# Mutating a helical minibinder against hemerythrin

A histidine, the last of three in a row, marked the helical surface addressed here on a hemerythrin from Bacilli. All structures were models, and computation rather than experiment decided whether a mutation raised, lowered or preserved binding.

Target sequence: MAGLERHEALQELSRHHHRALVLALQLRRATQENEADVKEAWLDFWKNGGHEHFIEEETLLLPLYAKVNEIKQNPDVMRMLLDHVSIRQLALMIECDEAKLEDLHQLGELLKEHVHFEEHELFPVMQSTIYEEDLAFMKPRFHEMIDACQKPL

Starting minibinder: NEELVRFWAGLEDRLFNLFFVLTELEDVPDLTEEQKEELEELLDEAMEKYKELMKVRKKIKKGKFKGVEKKLEKIEKEIEKLKKKVDKFVEKVQ

Predicted complex (target, then binder):
């Protein structure tokens, strides 16, 4: 991690980000031979915590950031939200069995860029500016990403 | 066997951190063709260890714990070797 250590309240979100990078690589390297397996892996990730991760950022983290930052004209917040919509759009294509191989590649690249953006640009600013009592308030309310692997184990 | 599950999860975590570093290195400007090939090999190694870890996960999921600890210990050593290779690559490209 470049620079600042991740605040305790954001550590689970960062762990989810790092997990997403493995899937992002699988998506970027998808071939006709493994396309079905990669789609299945994406759907499992998305339904078991991946989508909830975005919801937690949008409904818990961002409102607390809004207390200390004017978000209406904040380009980082605008990028976060645009990335979330774009990823959801591709996720819907996969769910509806409309995604082509190149859509999987696009999703993988977008997911990688989004994770790196949040880890390097957004989270450092958020954790240094959101009030400490608000971060402490949110910590137990962040949904722990449930990896399907961990649940059956 | 909760201890084996935590061991497995810790190894997955270490692999995820390596993927984070490696995917950042993909965006380093002015990598030589040799360095791009080396990076691709490191990503391949990381993915291979991930696949091995997922095979162990399947055994744990089925309640088959025989030999799991030894397999995890082997994967741990291979991840540590991979981490050393990644660290050296980072030094080379900085």
């Amino acid at each position: 991690m470049a620079g600042l250590e991740r605040h305790e309240a954001l550590q689970e979100l960062s762990r989810h980000h790092h997990r997403a990078l493995v899937l992002a690589l699988q998506l970027r390297r998808a071939t006709q031979e493994n396309e079905a397996d990669v789609k299945e892996a994406w759907l499992d990730f998305w339904k078991n915590g991946g989508h909830e991760h975005f919801i937690e950022e949008e409904t818990l983290l961002l409102p607390l950031y809004a207390k200390v930052n004017e978000i209406k004209q904040n380009p980082d917040v605008m990028r976060m939200l645009l990335d979330h919509v774009s990823i959801r759009q591709l996720a819907l294509m996969i769910e509806c069995d409309e995604a082509k191989l190149e859509d999987l590649h696009q999703l993988g690249e977008l997911l990688k860029e989004h994770v790196h953006f949040e880890e390097h640009e957004l989270f450092p600013v958020m954790q240094s500016t959101i009030y400490e009592e608000d971060l402490a308030f949110m910590k137990p309310r962040f949904h722990e990403m449930i990896d399907a692997c961990q649940k059956p184990l | 066997n909760e201890e084996l599950v935590r061991f497995w999860a810790g190894l997955e975590d270490r692999l995820f951190n390596l993927f984070f570093v490696l995917t950042e290195l993909e965006d380093v400007p002015d990598l030589t063709e040799e360095q791009k090939e080396e990076l691709e090999e490191l990503l391949d190694e990381a993915m291979e260890k991930y696949k091995e870890l997922m095979k162990v996960r399947k055994k744990i999921k089925k309640g088959k714990f025989k030999g799991v600890e030894k397999k995890l210990e082997k994967i741990e050593k291979e991840i540590e070797k991979l981490k050393k290779k990644v660290d050296k690559f980072v030094e080379k490209v900085q």

That histidine, target H18, faced the binder's helix 1, as did target H116 and H120. Helix 2 reached target V22, L25 and R29. Each design was made from the best one so far, the working design, and compared with it. Mutated residues always belong to the binder.

## I60->E

I60, in helix 2, had no steady target contact. The mutation was predicted to spare affinity and was not kept. The pose shifted, but glutamate found no lasting partner either.

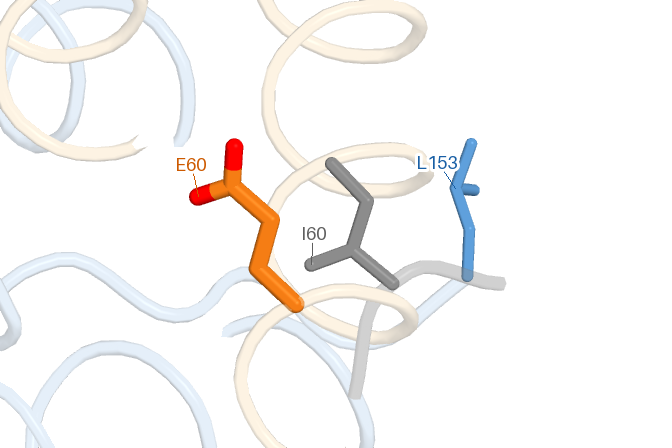
I60->E near target L153, with the old side chain gray, the new one orange and target residues blue. Each close-up shows one of several predicted models, with close polar atoms joined by dashes; the text counts only contacts that most of the models share.

## E24->D

E24, in helix 1, lay against target H116 and H120 and hydrogen-bonded to H120. The predicted effect on affinity was beneficial, and this became the working design. Aspartate hydrogen-bonded to both histidines, so a side chain one methylene shorter probably fitted the pair better.

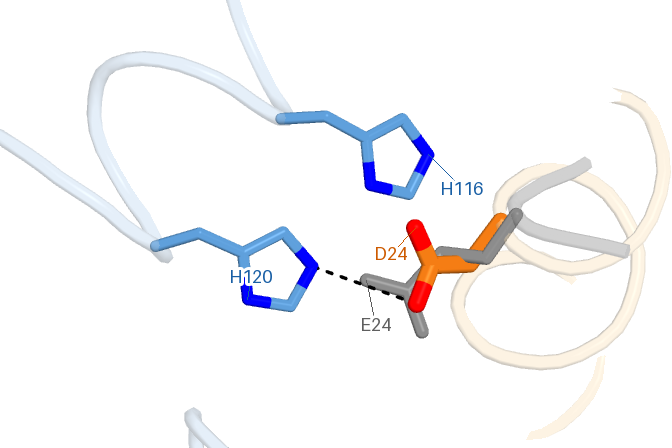
E24->D with target H116 and H120.

## D24->E and D44->E

D24 bridged the target's histidine pair, while D44 in helix 2 formed a salt bridge with target R29. Relative to the working design, these mutations weakened the predicted association and were dropped. E24 lost the bond to H116, and E44 only grazed R29. Undoing the previous gain could explain the result, leaving the cost of E44 unknown.

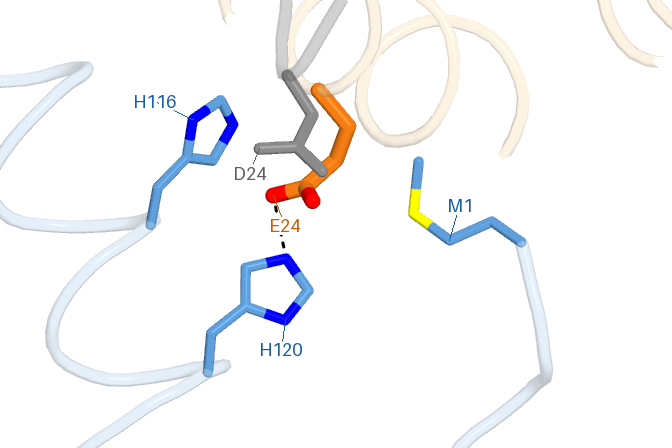
D24->E with target M1, H116 and H120.

## E40->L

E40, in helix 2, also formed a salt bridge with target R29. Swapped into the working design, leucine left predicted binding about the same and was not adopted. It hardly reached R29, and the pose shifted, bringing binder W8 onto target I146. The bridge was apparently dispensable, or offset by new contacts.

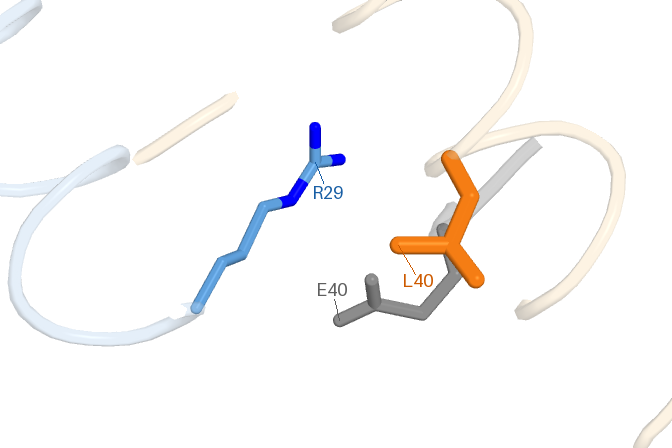
E40->L with target R29.

## T23->F and D24->S

In helix 1, T23 and D24 both hydrogen-bonded to target H116, and D24 also to H120. In this variant, predicted recognition of the target was far poorer, and it was discarded. F23 lay against target L21, V22 and L25, while S24 made no steady contact. Hydrophobic packing seemingly could not replace the polar network, although neither mutation was tested alone.

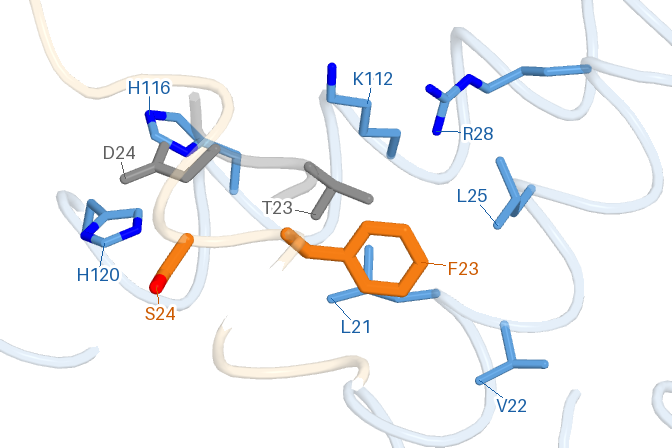
T23->F and D24->S with target L21, V22, L25, H116 and H120.

## N17->R and F20->Y

In helix 1, N17 hydrogen-bonded to target H18, and F20 rested among H18, L21, H116, E119 and H120. The mutations were predicted to spare affinity and were not retained. R17 only brushed H18, while Y20 kept most of the ring's packing and hydrogen-bonded to H120. A gain and a loss may have cancelled, or both may have been minor.

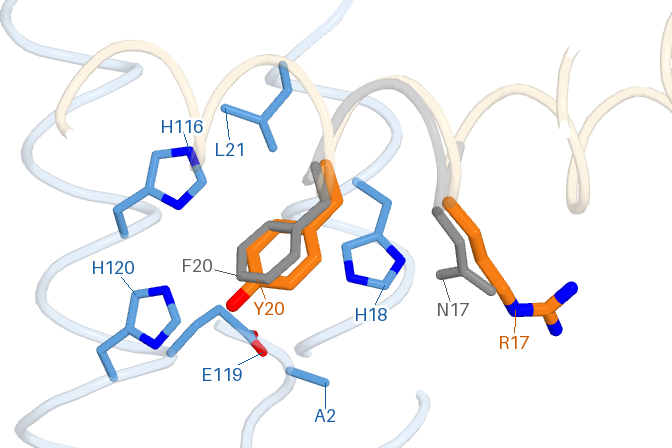
N17->R and F20->Y with target H18, L21, H116, E119 and H120.

## F19->Y and M47->L

F19 in helix 1 and M47 in helix 2 both covered target V22 and L25, with M47 also touching Q26. The expected effect on affinity was beneficial, and the pair entered the working design.

The pose shifted. Y19 met target H18, L21 and V22, and L47 kept only V22. Binder V5 and W8 settled onto target I146, W8 also onto M145, while binder F16 left target R19 and V22. Better seating of the whole helix may explain the gain, but neither mutation could be credited separately.

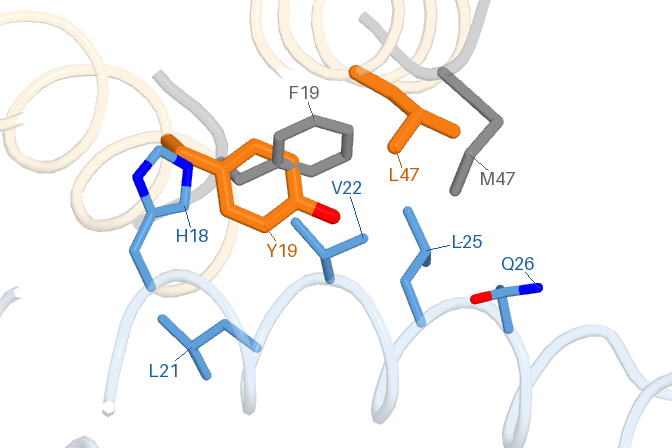
F19->Y and M47->L with target H18, L21, V22, L25 and Q26.

## L53->A and K61->R

In helix 2, L53 had no steady target contact and K61 just reached target M145. Relative to the working design, the mutations greatly weakened the predicted association and were rejected. R61 touched target I146 and formed a salt bridge with D147, but binder V5 lost I146 and W8 lost M145. A53 still touched nothing on the target, so any harm it did was presumably indirect.

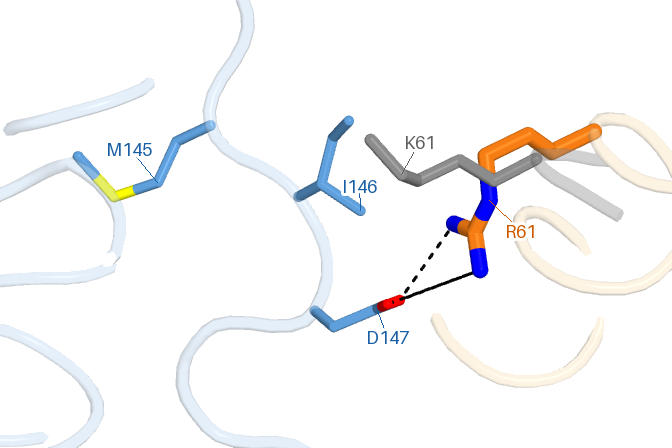
K61->R with target M145, I146 and D147.

## F20->L and D24->G

F20 now contacted target L4, L21, H116, E119 and H120, and D24 still bonded to both histidines. Swapped in together, the mutations did not appreciably alter predicted binding, and the working design stood. L20 kept target H116, E119 and H120, whereas G24 barely met H116. Leucine probably supplied enough hydrophobic bulk, and the aspartate's bonds were apparently not essential in this combination.

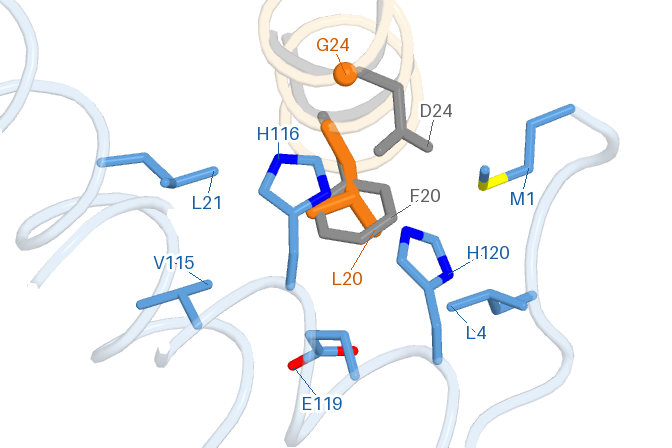
F20->L and D24->G with target L4, L21, H116, E119 and H120.

## E2->L and K61->L

E2, at the start of helix 1, grazed target A148, and K61 grazed M145. In this variant, modelled recognition was much poorer, and it was set aside. L2 lay on target I146 and L61 on E144 and M145, while binder V5 and W8 both lost I146. The leucines may have disturbed existing packing on this loop, though their roles could not be separated.

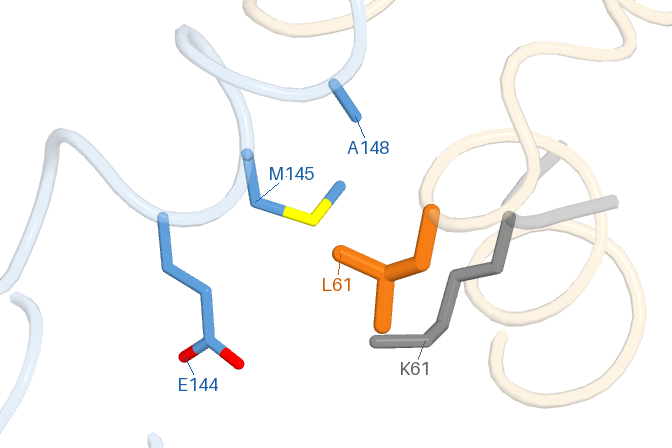
K61->L with target E144, M145 and A148.

## F16->L and E40->M

F16, in helix 1, nestled among target L4, S14, H17, H18 and E119, and E40 paired with R29. The mutations were predicted to compromise affinity severely and were dropped. The pose shifted: L16 met target H18 and R19, M40 made a backbone hydrogen bond with R29, and binder V5 and W8 left their loop contacts. Since position 40 had tolerated leucine in an earlier background, the lost ring was the likelier cause.

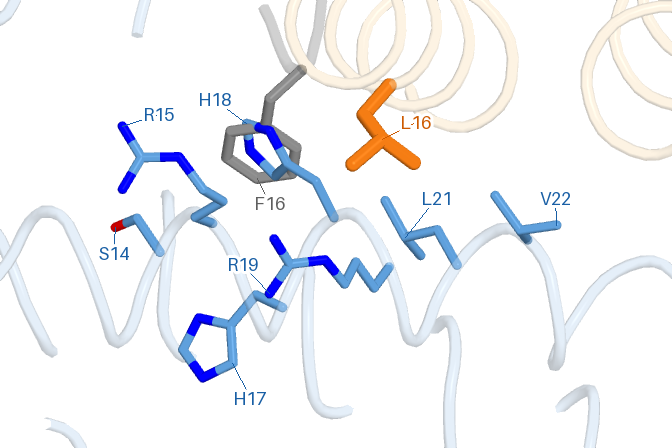
F16->L with target S14, H17, H18 and R19.

## F16->E

Here the same ring beside target H17 and H18 was replaced alone. The predicted effect on affinity was strongly detrimental, and F16 stayed. E16 formed a salt bridge with target R19, but the pose shifted and binder W8 again lost target M145 and I146. Like leucine, glutamate lacks the broad, flat face that probably held the helix in place.

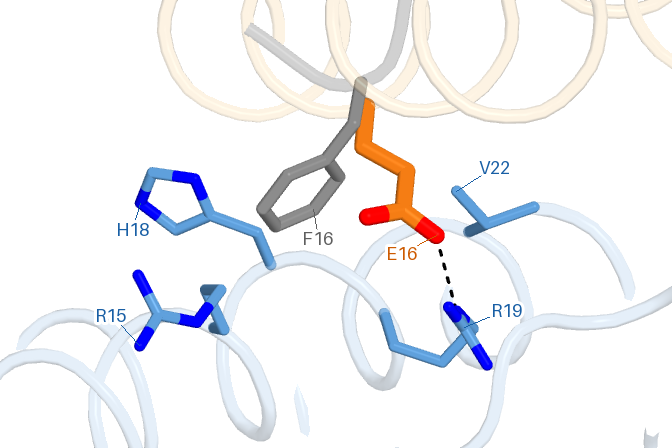
F16->E with target R15, H18, R19 and V22, the old binder laid onto the new pose.

## F20->A

F20 spanned target L4, L21, H116, E119 and H120. Relative to the working design, alanine sharply weakened the computed association and was rejected. A20 touched only target H18, the pose shifted, and binder V5 and W8 lost their loop contacts. A methyl group was probably too small for a space that had accepted tyrosine and leucine.

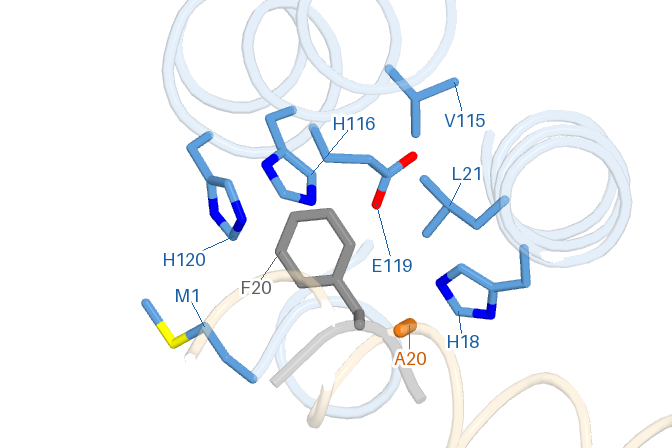
F20->A with target H18, L21, H116, E119 and H120.

## K61->R

K61, which lightly touched target M145, was now mutated alone. Swapped into the working design, arginine left predicted binding essentially unchanged and was not kept. It contacted target I146 and hydrogen-bonded to the A148 backbone. This pointed to L53->A as the source of the earlier paired loss, perhaps because L53 supported the binder's own fold.

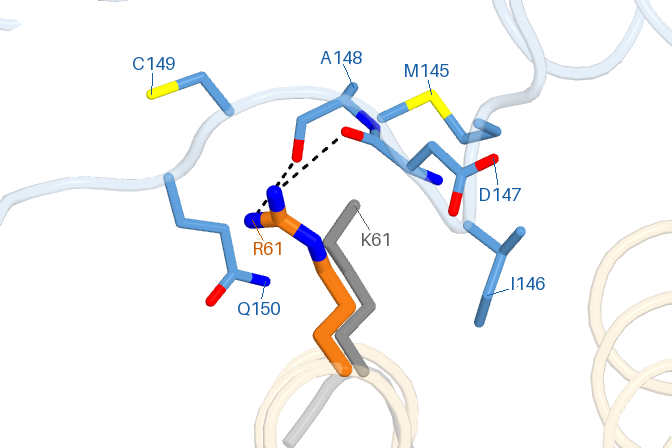
K61->R with target M145, I146 and A148.

## V21->A

Binder V21, in helix 1, rested on target M1. In the alanine variant, predicted recognition was intact, and the working design stayed as it was. A21 scarcely reached M1, suggesting that contact with the target's N-terminus contributed little.

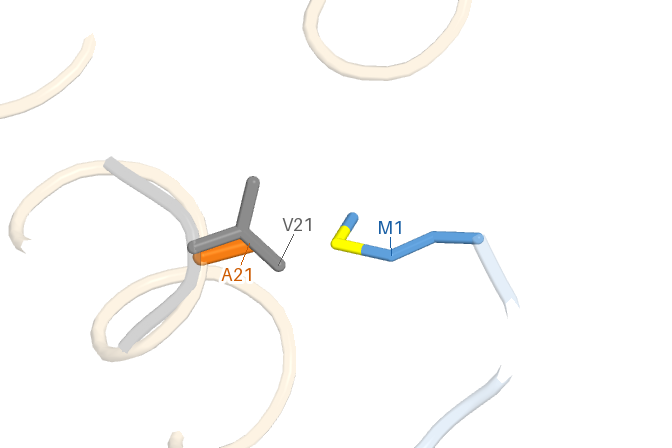
V21->A with target M1.

## F20->S and E40->Q

F20 filled the space between target L21 and the H116/H120 pair, and E40 paired with R29. The mutations were expected to compromise affinity heavily and were discarded. S20 only skimmed target L21, H116 and H120, while Q40 kept a hydrogen bond to R29. Given the alanine result, lost bulk at position 20 was the likelier cause.

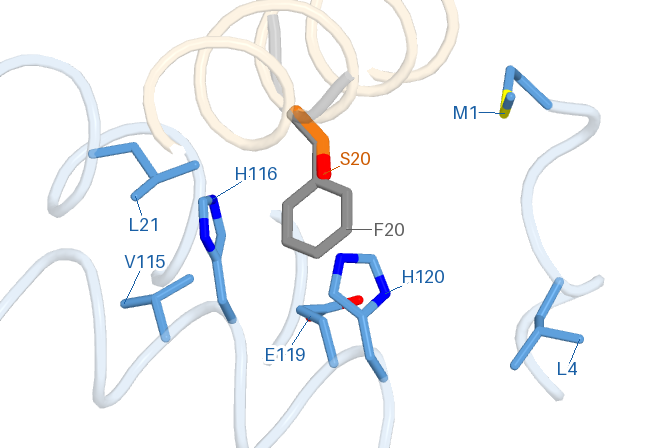
F20->S with target L21, H116, E119 and H120.

## W8->R and L15->V

In helix 1, W8 covered target M145 and I146, and L15 touched target H18. The predicted effect on affinity was strongly detrimental, and neither mutation was kept. R8 and V15 made no steady target contact, and binder V5 lost I146. Charged arginine probably suited the hydrophobic loop poorly, but the shorter valine may also have contributed.

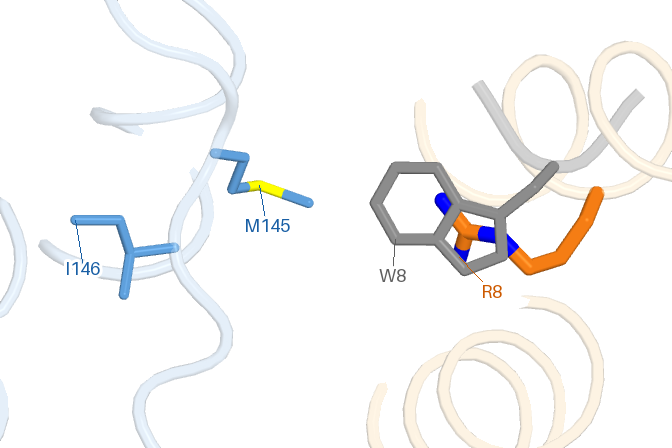
W8->R with target M145 and I146.

## What this target wants from a binder

The best design carried F19->Y, E24->D and M47->L. It was predicted to bind far better than the start, with a confidently modelled interface.

Final sequence: NEELVRFWAGLEDRLFNLYFVLTDLEDVPDLTEEQKEELEELLDEALEKYKELMKVRKKIKKGKFKGVEKKLEKIEKEIEKLKKKVDKFVEKVQ

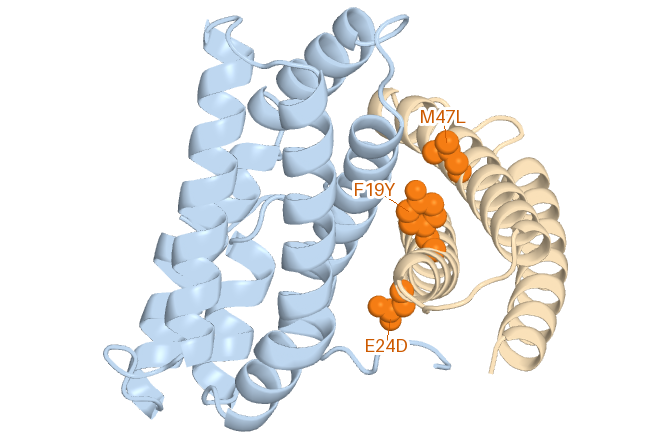
The final complex, with the target pale blue, the binder pale orange and side chains that differ from the start as orange spheres.

The predictions favored an interface carried by helix 1: an aromatic ring at binder position 16 beside target H17 and H18, and a large hydrophobic side chain at 20 against H116, E119 and H120. Tyrosine and leucine both served at 20, each alongside another mutation. Binder Y19 and L47 were favored together around target V22. At 24, aspartate outperformed glutamate, although glycine was tolerated with L20.

Less directly, the predictions supported keeping binder W8 on target M145 and I146, T23 beside target H116, and L53 despite its lack of target contact. Binder positions 21, 40 and 60 each tolerated a substitution, and 61 accepted arginine.

The predictions argued against small side chains at 20, against losing the ring at 16, and against gaining a peripheral salt bridge or hydrophobic contact at the expense of the existing packing.